# Mutating a nanobody against cytidine deaminase

The target is cytidine deaminase: MAIDLIRSAIEASQNAYVPYSHFPIGAAVKAKDGQIYQGCNIENASFGLTNCGERTAIFKAISEGQRDLEEIAIYGETQEPISPCGACRQVMAEFFEPTAQVTLAAKDGRTAKMTVGDLLPYSFLDLK

The starting nanobody is: QVQLVESGGGLVRPGGSLRLSCAASGSIDDFGAMGWYRQAPGKQRELVARIFNFGVPLYADSVKGRFTISRDNAKNAVYLQMNSLKPEDTAVYYCNAYDLEEPGVEYWGQGTQVTVSS

Folding the sequences together gives this model.
Amino acid sequence: MAIDLIRSAIEASQNAYVPYSHFPIGAAVKAKDGQIYQGCNIENASFGLTNCGERTAIFKAISEGQRDLEEIAIYGETQEPISPCGACRQVMAEFFEPTAQVTLAAKDGRTAKMTVGDLLPYSFLDLK
Amino acid sequence: QVQLVESGGGLVRPGGSLRLSCAASGSIDDFGAMGWYRQAPGKQRELVARIFNFGVPLYADSVKGRFTISRDNAKNAVYLQMNSLKPEDTAVYYCNAYDLEEPGVEYWGQGTQVTVSS
Repeated sequence: MAIDLIRSAIEASQNAYVPYSHFPIGAAVKAKDGQIYQGCNIENASFGLTNCGERTAIFKAISEGQRDLEEIAIYGETQEPISPCGACRQVMAEFFEPTAQVTLAAKDGRTAKMTVGDLLPYSFLDLK
Repeated sequence: QVQLVESGGGLVRPGGSLRLSCAASGSIDDFGAMGWYRQAPGKQRELVARIFNFGVPLYADSVKGRFTISRDNAKNAVYLQMNSLKPEDTAVYYCNAYDLEEPGVEYWGQGTQVTVSS
């Protein structure tokens, strides 16, 4: 159920390390076997070293041995849903099928649904 | 035109309980989320709890396990059950709601005082 994944993303956002932006983001990834992996954004004084909530969740799942990721939910403590950054979109394209569902949620209760393919239609995956 | 009216505040001893209510003049289905913020003297207003229209609650770390937010569609209201109250919970508590249709539009009640003291 998509509500359970959004709940997990909301829970994850509460652990965010955001002393620079003050902008908590949480994510939850559901694998084919039903397991859910949470992540939150982890900022760094060198902004290039910041790890977004989406990547944190994905990398956790992959490092635990998952290879079949089906769905991701992303919650931001924002007025309205916002899209993942380009780096996070590229990581998502690496590990999800283009048809995999992405749900974005914000503090106002709005949600936006799309696919991984919608986020990065000309991915680096086309390079040989 | 949307009005939020809080009730249930008061004076309690440490360890006591209170139940705050927030009644809305319009349907609460018109809001994407409703919740409670609080402001103690000399401090910034902070989130206490939020409940989304899809039924998921969110709590500040300081109140987890002690406070429970709920909504009642039949009574068109949101409640905050506050148990195991501490002096640090003393504040004015404000009901808040986010408009589902208009981004960035939010509504606030006038606040209800909660005082936890011996």

The site combines a helical face (target Ile3, Ile6, Arg7, Ile10 and Gln14), strand residues (target Tyr75, Ala105, Ala106 and Gly109 to Thr111) and charged loops (including target Glu77, Glu80, Lys107 and Asp108). Numbering is sequential along each chain, with no antibody scheme.

Every structure and change in binding here is computed, not measured. Each step mutates the parent, the best design so far, and is compared with it. Residues belong to the nanobody unless marked as the target's.

## Ala33His/Tyr59Leu

Ala33 in CDR1 rests against target Asp108, while Tyr59 in CDR2 grazes target Gln14. What happens with histidine and leucine there?

The pair is predicted to diminish binding sharply. No reliable pose emerges, but histidine may be too large for alanine's space.

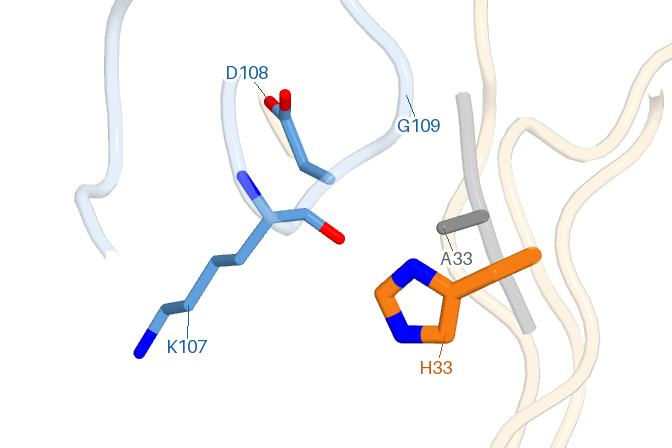
Ala33His near target Lys107, Asp108 and Gly109, with the old side chain gray, the new one orange and target residues blue. These views use one predicted model apiece and draw its polar contacts as dashes; the description keeps to bonds found in a majority of the models.

## Val56Tyr/Leu58Gln/Leu100Tyr

In CDR2, Val56 touches target Arg7 and Ile10, and Leu58 touches target Ile10 and Tyr75. In CDR3, Leu100's backbone hydrogen-bonds to target Arg110. How do more polar replacements fare?

Predicted binding diminishes greatly, and the nanobody's placement is uncertain. Added bulk and polarity may disturb the nonpolar packing around target Ile10.

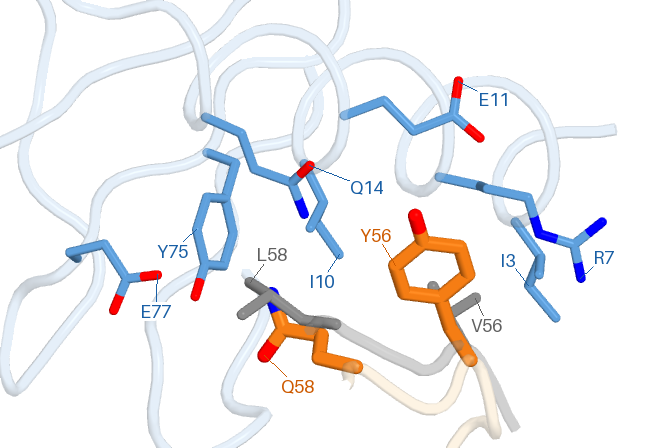
Val56Tyr/Leu58Gln near target Arg7, Ile10, Gln14 and Tyr75.

## Asp29Ser/Phe52Tyr

Asp29 in CDR1 has no lasting contact, whereas Phe52 in CDR2 nestles among target Ile10, Tyr75, Lys107 and Gly109. What do serine and tyrosine bring?

They are predicted to diminish binding. Ser29 stays clear, Tyr52 keeps the ring's contacts and hydrogen-bonds to target Tyr75, and Leu58 shifts from target Tyr75 to Gln14. The new bond may not repay the cost of burying a hydroxyl.

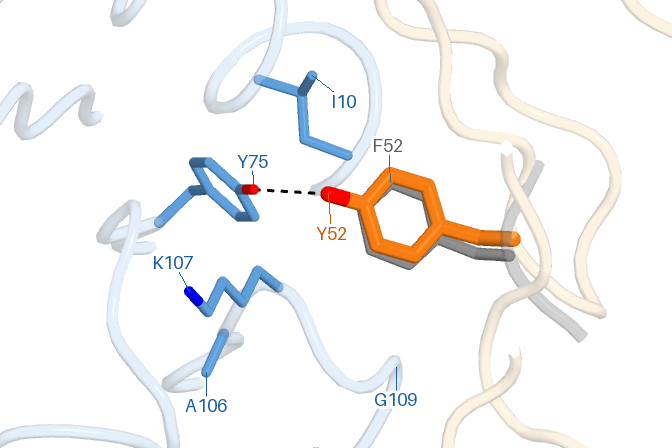
Phe52Tyr near target Ile10, Tyr75, Lys107 and Gly109.

## Phe52Trp/Glu102Ser

Phe52 occupies that same pocket, and Glu102 in CDR3 only brushes target Arg110. What follows from enlarging one and shortening the other?

A steep fall in binding is predicted, without a dependable pose. Tryptophan may crowd the pocket, though the lost negative charge could also matter.

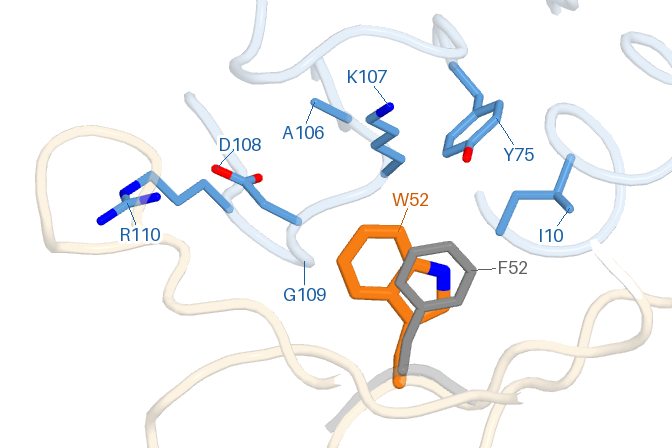
Phe52Trp, overlaid on the parent's pose, near target Ile10, Tyr75 and Gly109.

## Asp99Val/Leu100Phe/Gly104Asn

In CDR3, Asp99 and Leu100 hydrogen-bond to target Arg110 through their backbones, while Gly104 has no regular partner. How does the loop take these replacements?

The trio is predicted to diminish binding severely, leaving the complex ill-defined. Backbone bonds depend on loop shape, which a branched valine or the loss of glycine could alter.

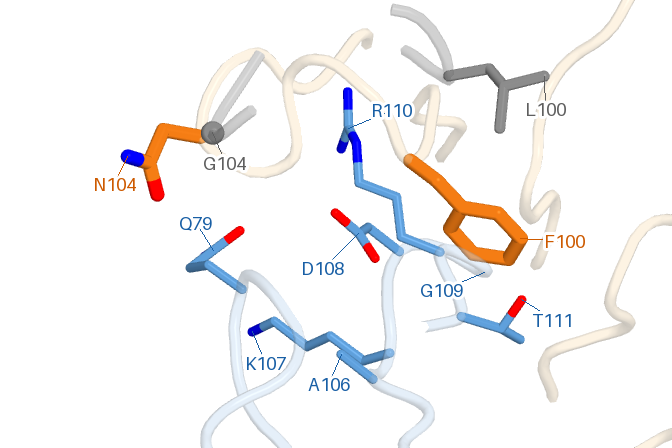
Leu100Phe/Gly104Asn, overlaid on the parent's pose, near target Gln79 and Arg110.

## Phe54Tyr/Tyr98His

Phe54 in CDR2 lies against target Ile6, Ile10 and Gly109, and Tyr98 in CDR3 against target Lys107 and Asp108. What comes of changing both rings?

This is predicted to boost binding, and both mutations enter the parent. Tyr54 keeps target Ile6 and Gly109 but trades Ile10 for Ile3, while His98 retains its predecessor's partners. Tyrosine may sit better along the helix, or the smaller histidine may suit the charged loop; their effects cannot be separated.

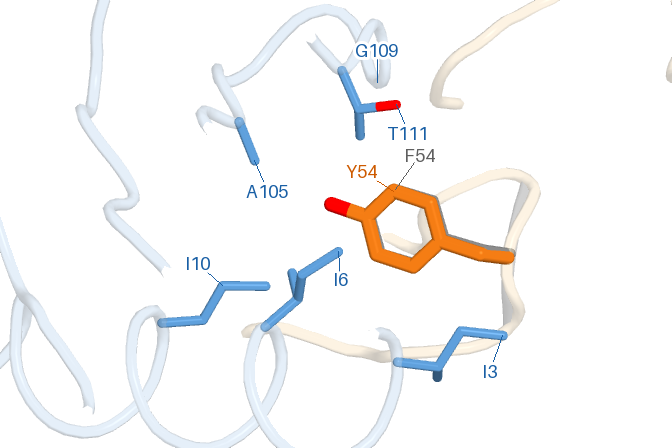
Phe54Tyr near target Ile3, Ile6, Ile10 and Gly109.

## Arg50Leu/Leu58Arg/Pro103Gly

Arg50 in CDR2 forms a salt bridge with target Glu77, hydrogen-bonds to target Tyr75 and touches the like-charged target Lys107. Leu58 meets target Ile10 and Tyr75, and Pro103 in CDR3 meets target Arg110. What if arginine and leucine trade places and proline becomes glycine?

Modelled binding diminishes drastically, with no settled pose. Leucine cannot make arginine's polar bonds, a charge beside target Ile10 is probably costly, and glycine may loosen the loop.

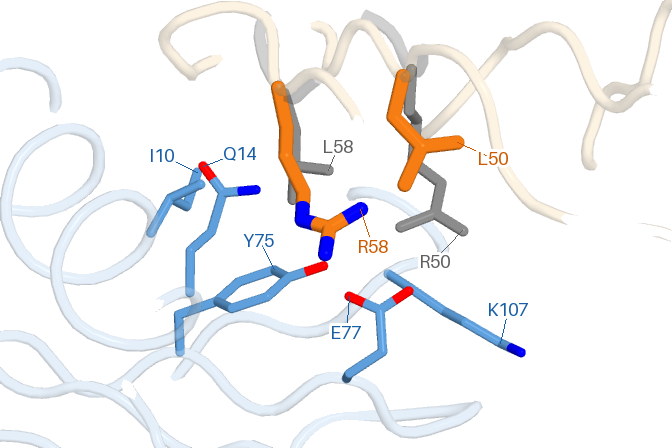
Arg50Leu/Leu58Arg, overlaid on the parent's pose, near target Ile10, Tyr75 and Glu77.

## Leu100Ile/Gly104Glu

In this parent, Leu100 only skims target Arg110, and Gly104 skims target Gln79. What do isoleucine and glutamate do at these margins?

The prediction is diminished binding. Ile100 remains marginal, while Glu104 comes close to target Glu80, suggesting repulsion between the negative charges.

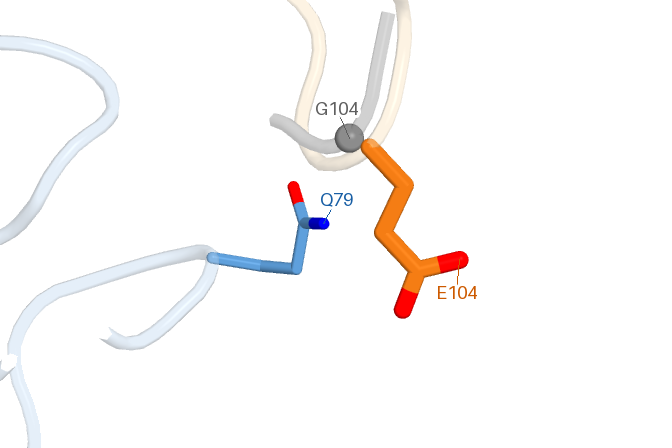
Gly104Glu near target Gln79.

## Arg50Asn/Tyr54Phe

Arg50 bonds to target Tyr75 and Glu77, while Tyr54 covers target Ile3, Ile6 and Gly109. How does asparagine fare alongside the original phenylalanine?

Together they are predicted to diminish binding greatly, and no trustworthy pose results. The starting design accommodates Phe54, so suspicion falls on Asn50, which is short and cannot form the salt bridge.

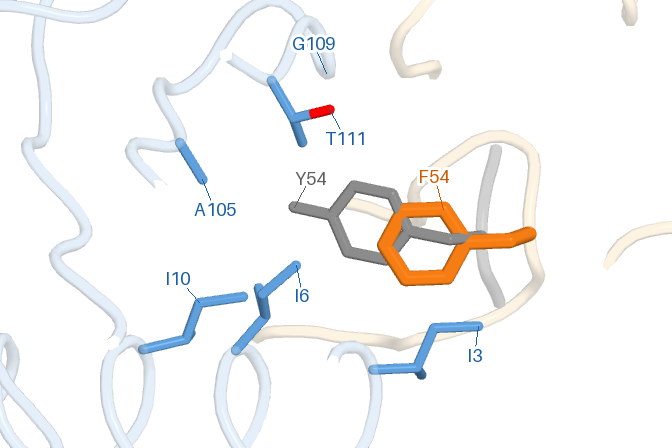
Tyr54Phe, overlaid on the parent's pose, near target Ile3, Ile6 and Gly109.

## Gly32Ser/Val56Pro

Gly32 in CDR1 lightly touches target Asp108 and Gly109, and Val56 leans on target Arg7 and Ile10. What is the effect of serine and proline?

Predicted binding diminishes steeply, and the docking is unresolved. Both mutations restrict the backbone and could reshape their loops.

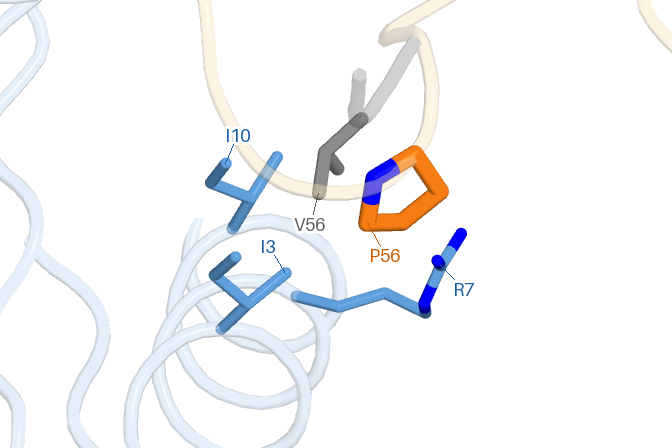
Val56Pro, overlaid on the parent's pose, near target Ile3, Arg7 and Ile10.

## Ala33Asn/Tyr54Asn/Glu106Asn

Ala33 abuts target Asp108, Tyr54 spans target Ile3, Ile6 and Gly109, and Glu106 in CDR3 grazes target Gln79. How does asparagine serve at each?

A large loss of binding is predicted, with no credible pose. Asn54 probably covers the isoleucines poorly, and Asn33 may crowd its neighbor.

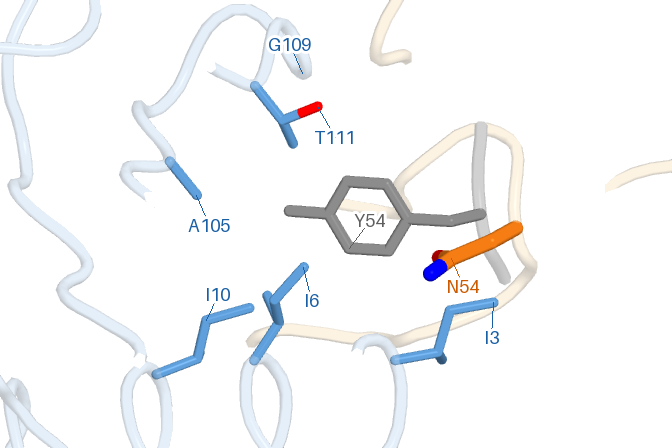
Tyr54Asn, overlaid on the parent's pose, near target Ile3, Ile6 and Gly109.

## Ala33Trp/His98Asp

Ala33 and His98 both touch target Asp108, and His98 also meets target Lys107. How does this loop receive tryptophan and aspartate?

These mutations are predicted to diminish binding heavily. The pose is unclear, but Trp33 may not fit, and target Asp108 may repel Asp98.

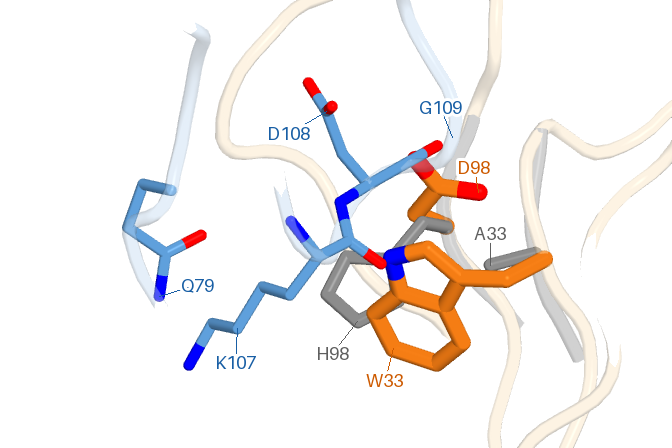
Ala33Trp/His98Asp, overlaid on the parent's pose, near target Lys107 and Asp108.

## Phe52Trp/Pro103Ala

Phe52 contacts target Ile10, Tyr75, Lys107 and Gly109, while Pro103 lies on target Arg110. What does tryptophan do when paired with alanine?

Computed binding diminishes greatly. Trp52 keeps target Ile10 and Tyr75 and hydrogen-bonds to the backbone of target Ala106 and Lys107, while Ala103 meets target Glu80 instead of Arg110. Ala33 loses target Asp108, framework Lys64 loses its hydrogen bond to target Gln14, and Leu58 moves from target Tyr75 to Gln14. The larger ring may push the interface out of register.

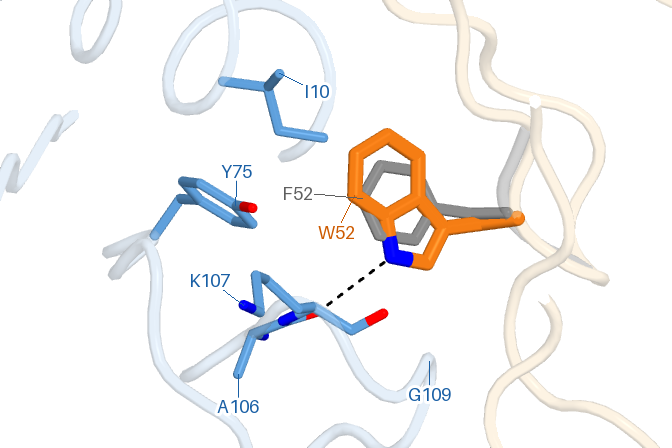
Phe52Trp near target Ile10, Tyr75, Ala106 and Lys107.

## Phe52Trp/Leu58Asp/Leu100Glu

Phe52 and Leu58 share target Ile10 and Tyr75, and Leu100 brushes target Arg110. What about tryptophan with acidic companions?

The combination is predicted to diminish binding sharply and yields no firm pose. Besides the ring's bulk, Asp58 probably puts charge against a nonpolar surface.

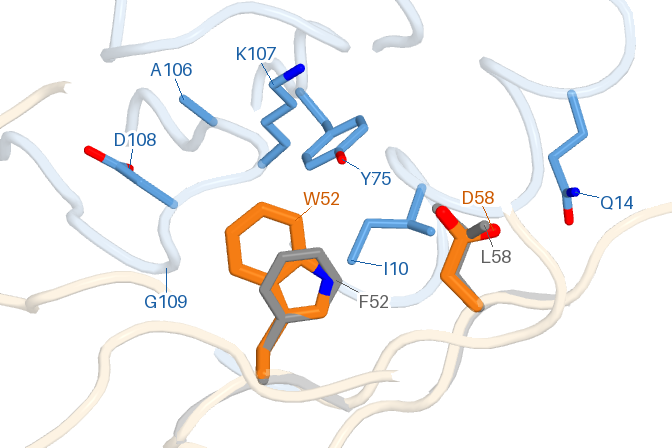
Phe52Trp/Leu58Asp, overlaid on the parent's pose, near target Ile10, Gln14 and Tyr75.

## Pro57Asp/Tyr59His

Pro57 in CDR2 has no persistent contact, and Tyr59 now hydrogen-bonds to target Gln14 through its backbone. What changes with aspartate and histidine?

A boost in binding is predicted, so both are carried forward. Asp57 finds no steady partner, His59 keeps the backbone bond, and Leu58 loses target Tyr75. These contacts do not explain the gain.

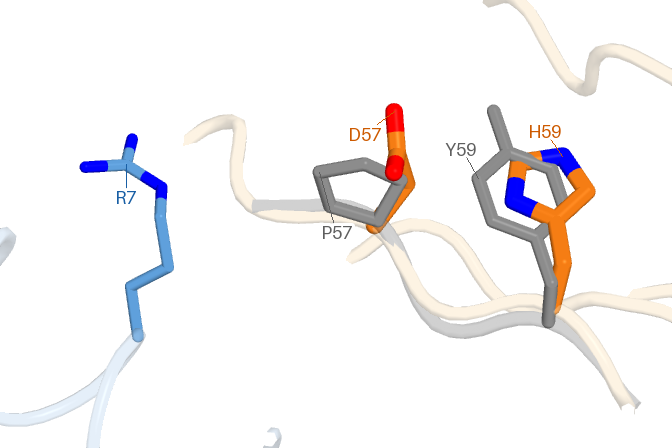
Pro57Asp/Tyr59His near target Arg7.

## Val56Leu/Leu58Met/Pro103Ile

Val56 touches target Arg7 and Ile10, Leu58 touches target Ile10, and Pro103 touches target Arg110. How do longer nonpolar side chains fare?

They are predicted to boost binding and all join the parent. The old contacts remain, while Leu56 adds target Ile3 and Ile6, Met58 adds target Gln14, and Ile103 adds target Glu80. Tyr54 also reaches target Thr111. Fuller packing is the likely reason, though no single mutation can be credited.

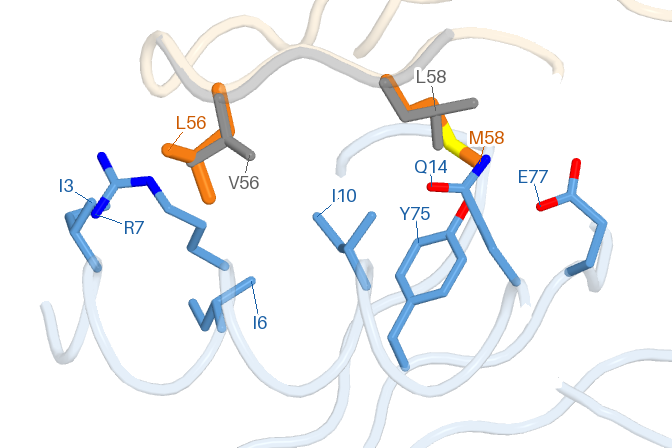
Val56Leu/Leu58Met near target Ile3, Ile6, Arg7, Ile10 and Gln14.

## Phe52Gln/Ile103Glu

Phe52 sits among target Ile10, Tyr75, Lys107 and Gly109, and Ile103 lies against target Glu80 and Arg110. What do polar side chains do here?

Predicted binding diminishes severely, with no convincing pose, and the parent stays. Glutamine probably fills the pocket poorly, and target Glu80 may repel Glu103.

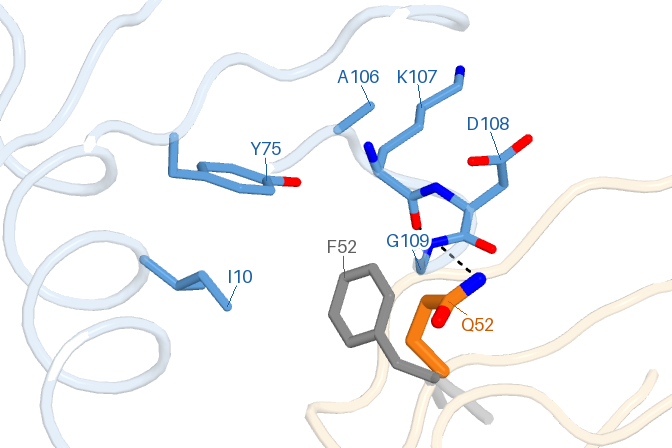
Phe52Gln, overlaid on the parent's pose, near target Ile10, Tyr75 and Gly109.

## The resulting design

The best design carries Phe54Tyr/Val56Leu/Pro57Asp/Leu58Met/Tyr59His/Tyr98His/Pro103Ile. Its interface is confidently modelled, and these mutations are predicted to boost binding greatly over the start.

Its sequence is: QVQLVESGGGLVRPGGSLRLSCAASGSIDDFGAMGWYRQAPGKQRELVARIFNYGLDMHADSVKGRFTISRDNAKNAVYLQMNSLKPEDTAVYYCNAHDLEEIGVEYWGQGTQVTVSS

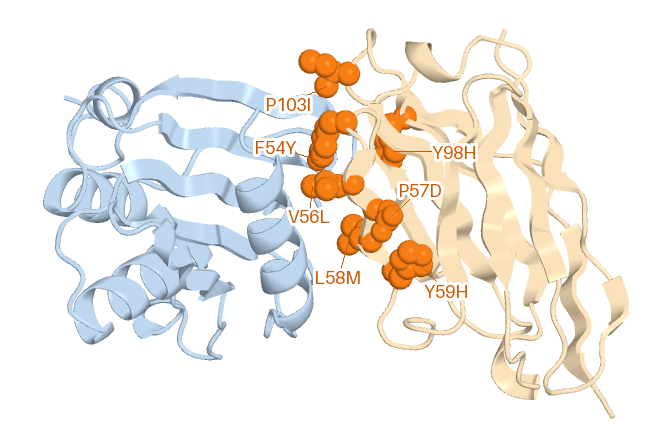
The whole final complex, with the target pale blue, the nanobody pale orange and side chains that differ from the start as orange spheres.

## What this target wants

Because mutations come in groups, these preferences are inferences. The predictions favor a CDR2 that covers the target's helical isoleucines with Tyr54 and long nonpolar side chains at 56 and 58. They favor Phe52 in the pocket beside target Ile10 and Tyr75, and Arg50 bonded to target Tyr75 and Glu77.

Around this core, they favor a small Ala33 and a compact His98 by target Asp108, and a nonpolar Ile103 against target Glu80 and Arg110. The backbones of Leu100 and Glu101 hydrogen-bond to target Arg110, while Lys64 and the backbone of His59 hold target Gln14.

The predictions argue against larger or more polar residues at 52, bulk at 33, losing Arg50, charge at 58, and acidic side chains near target Glu80 or Asp108.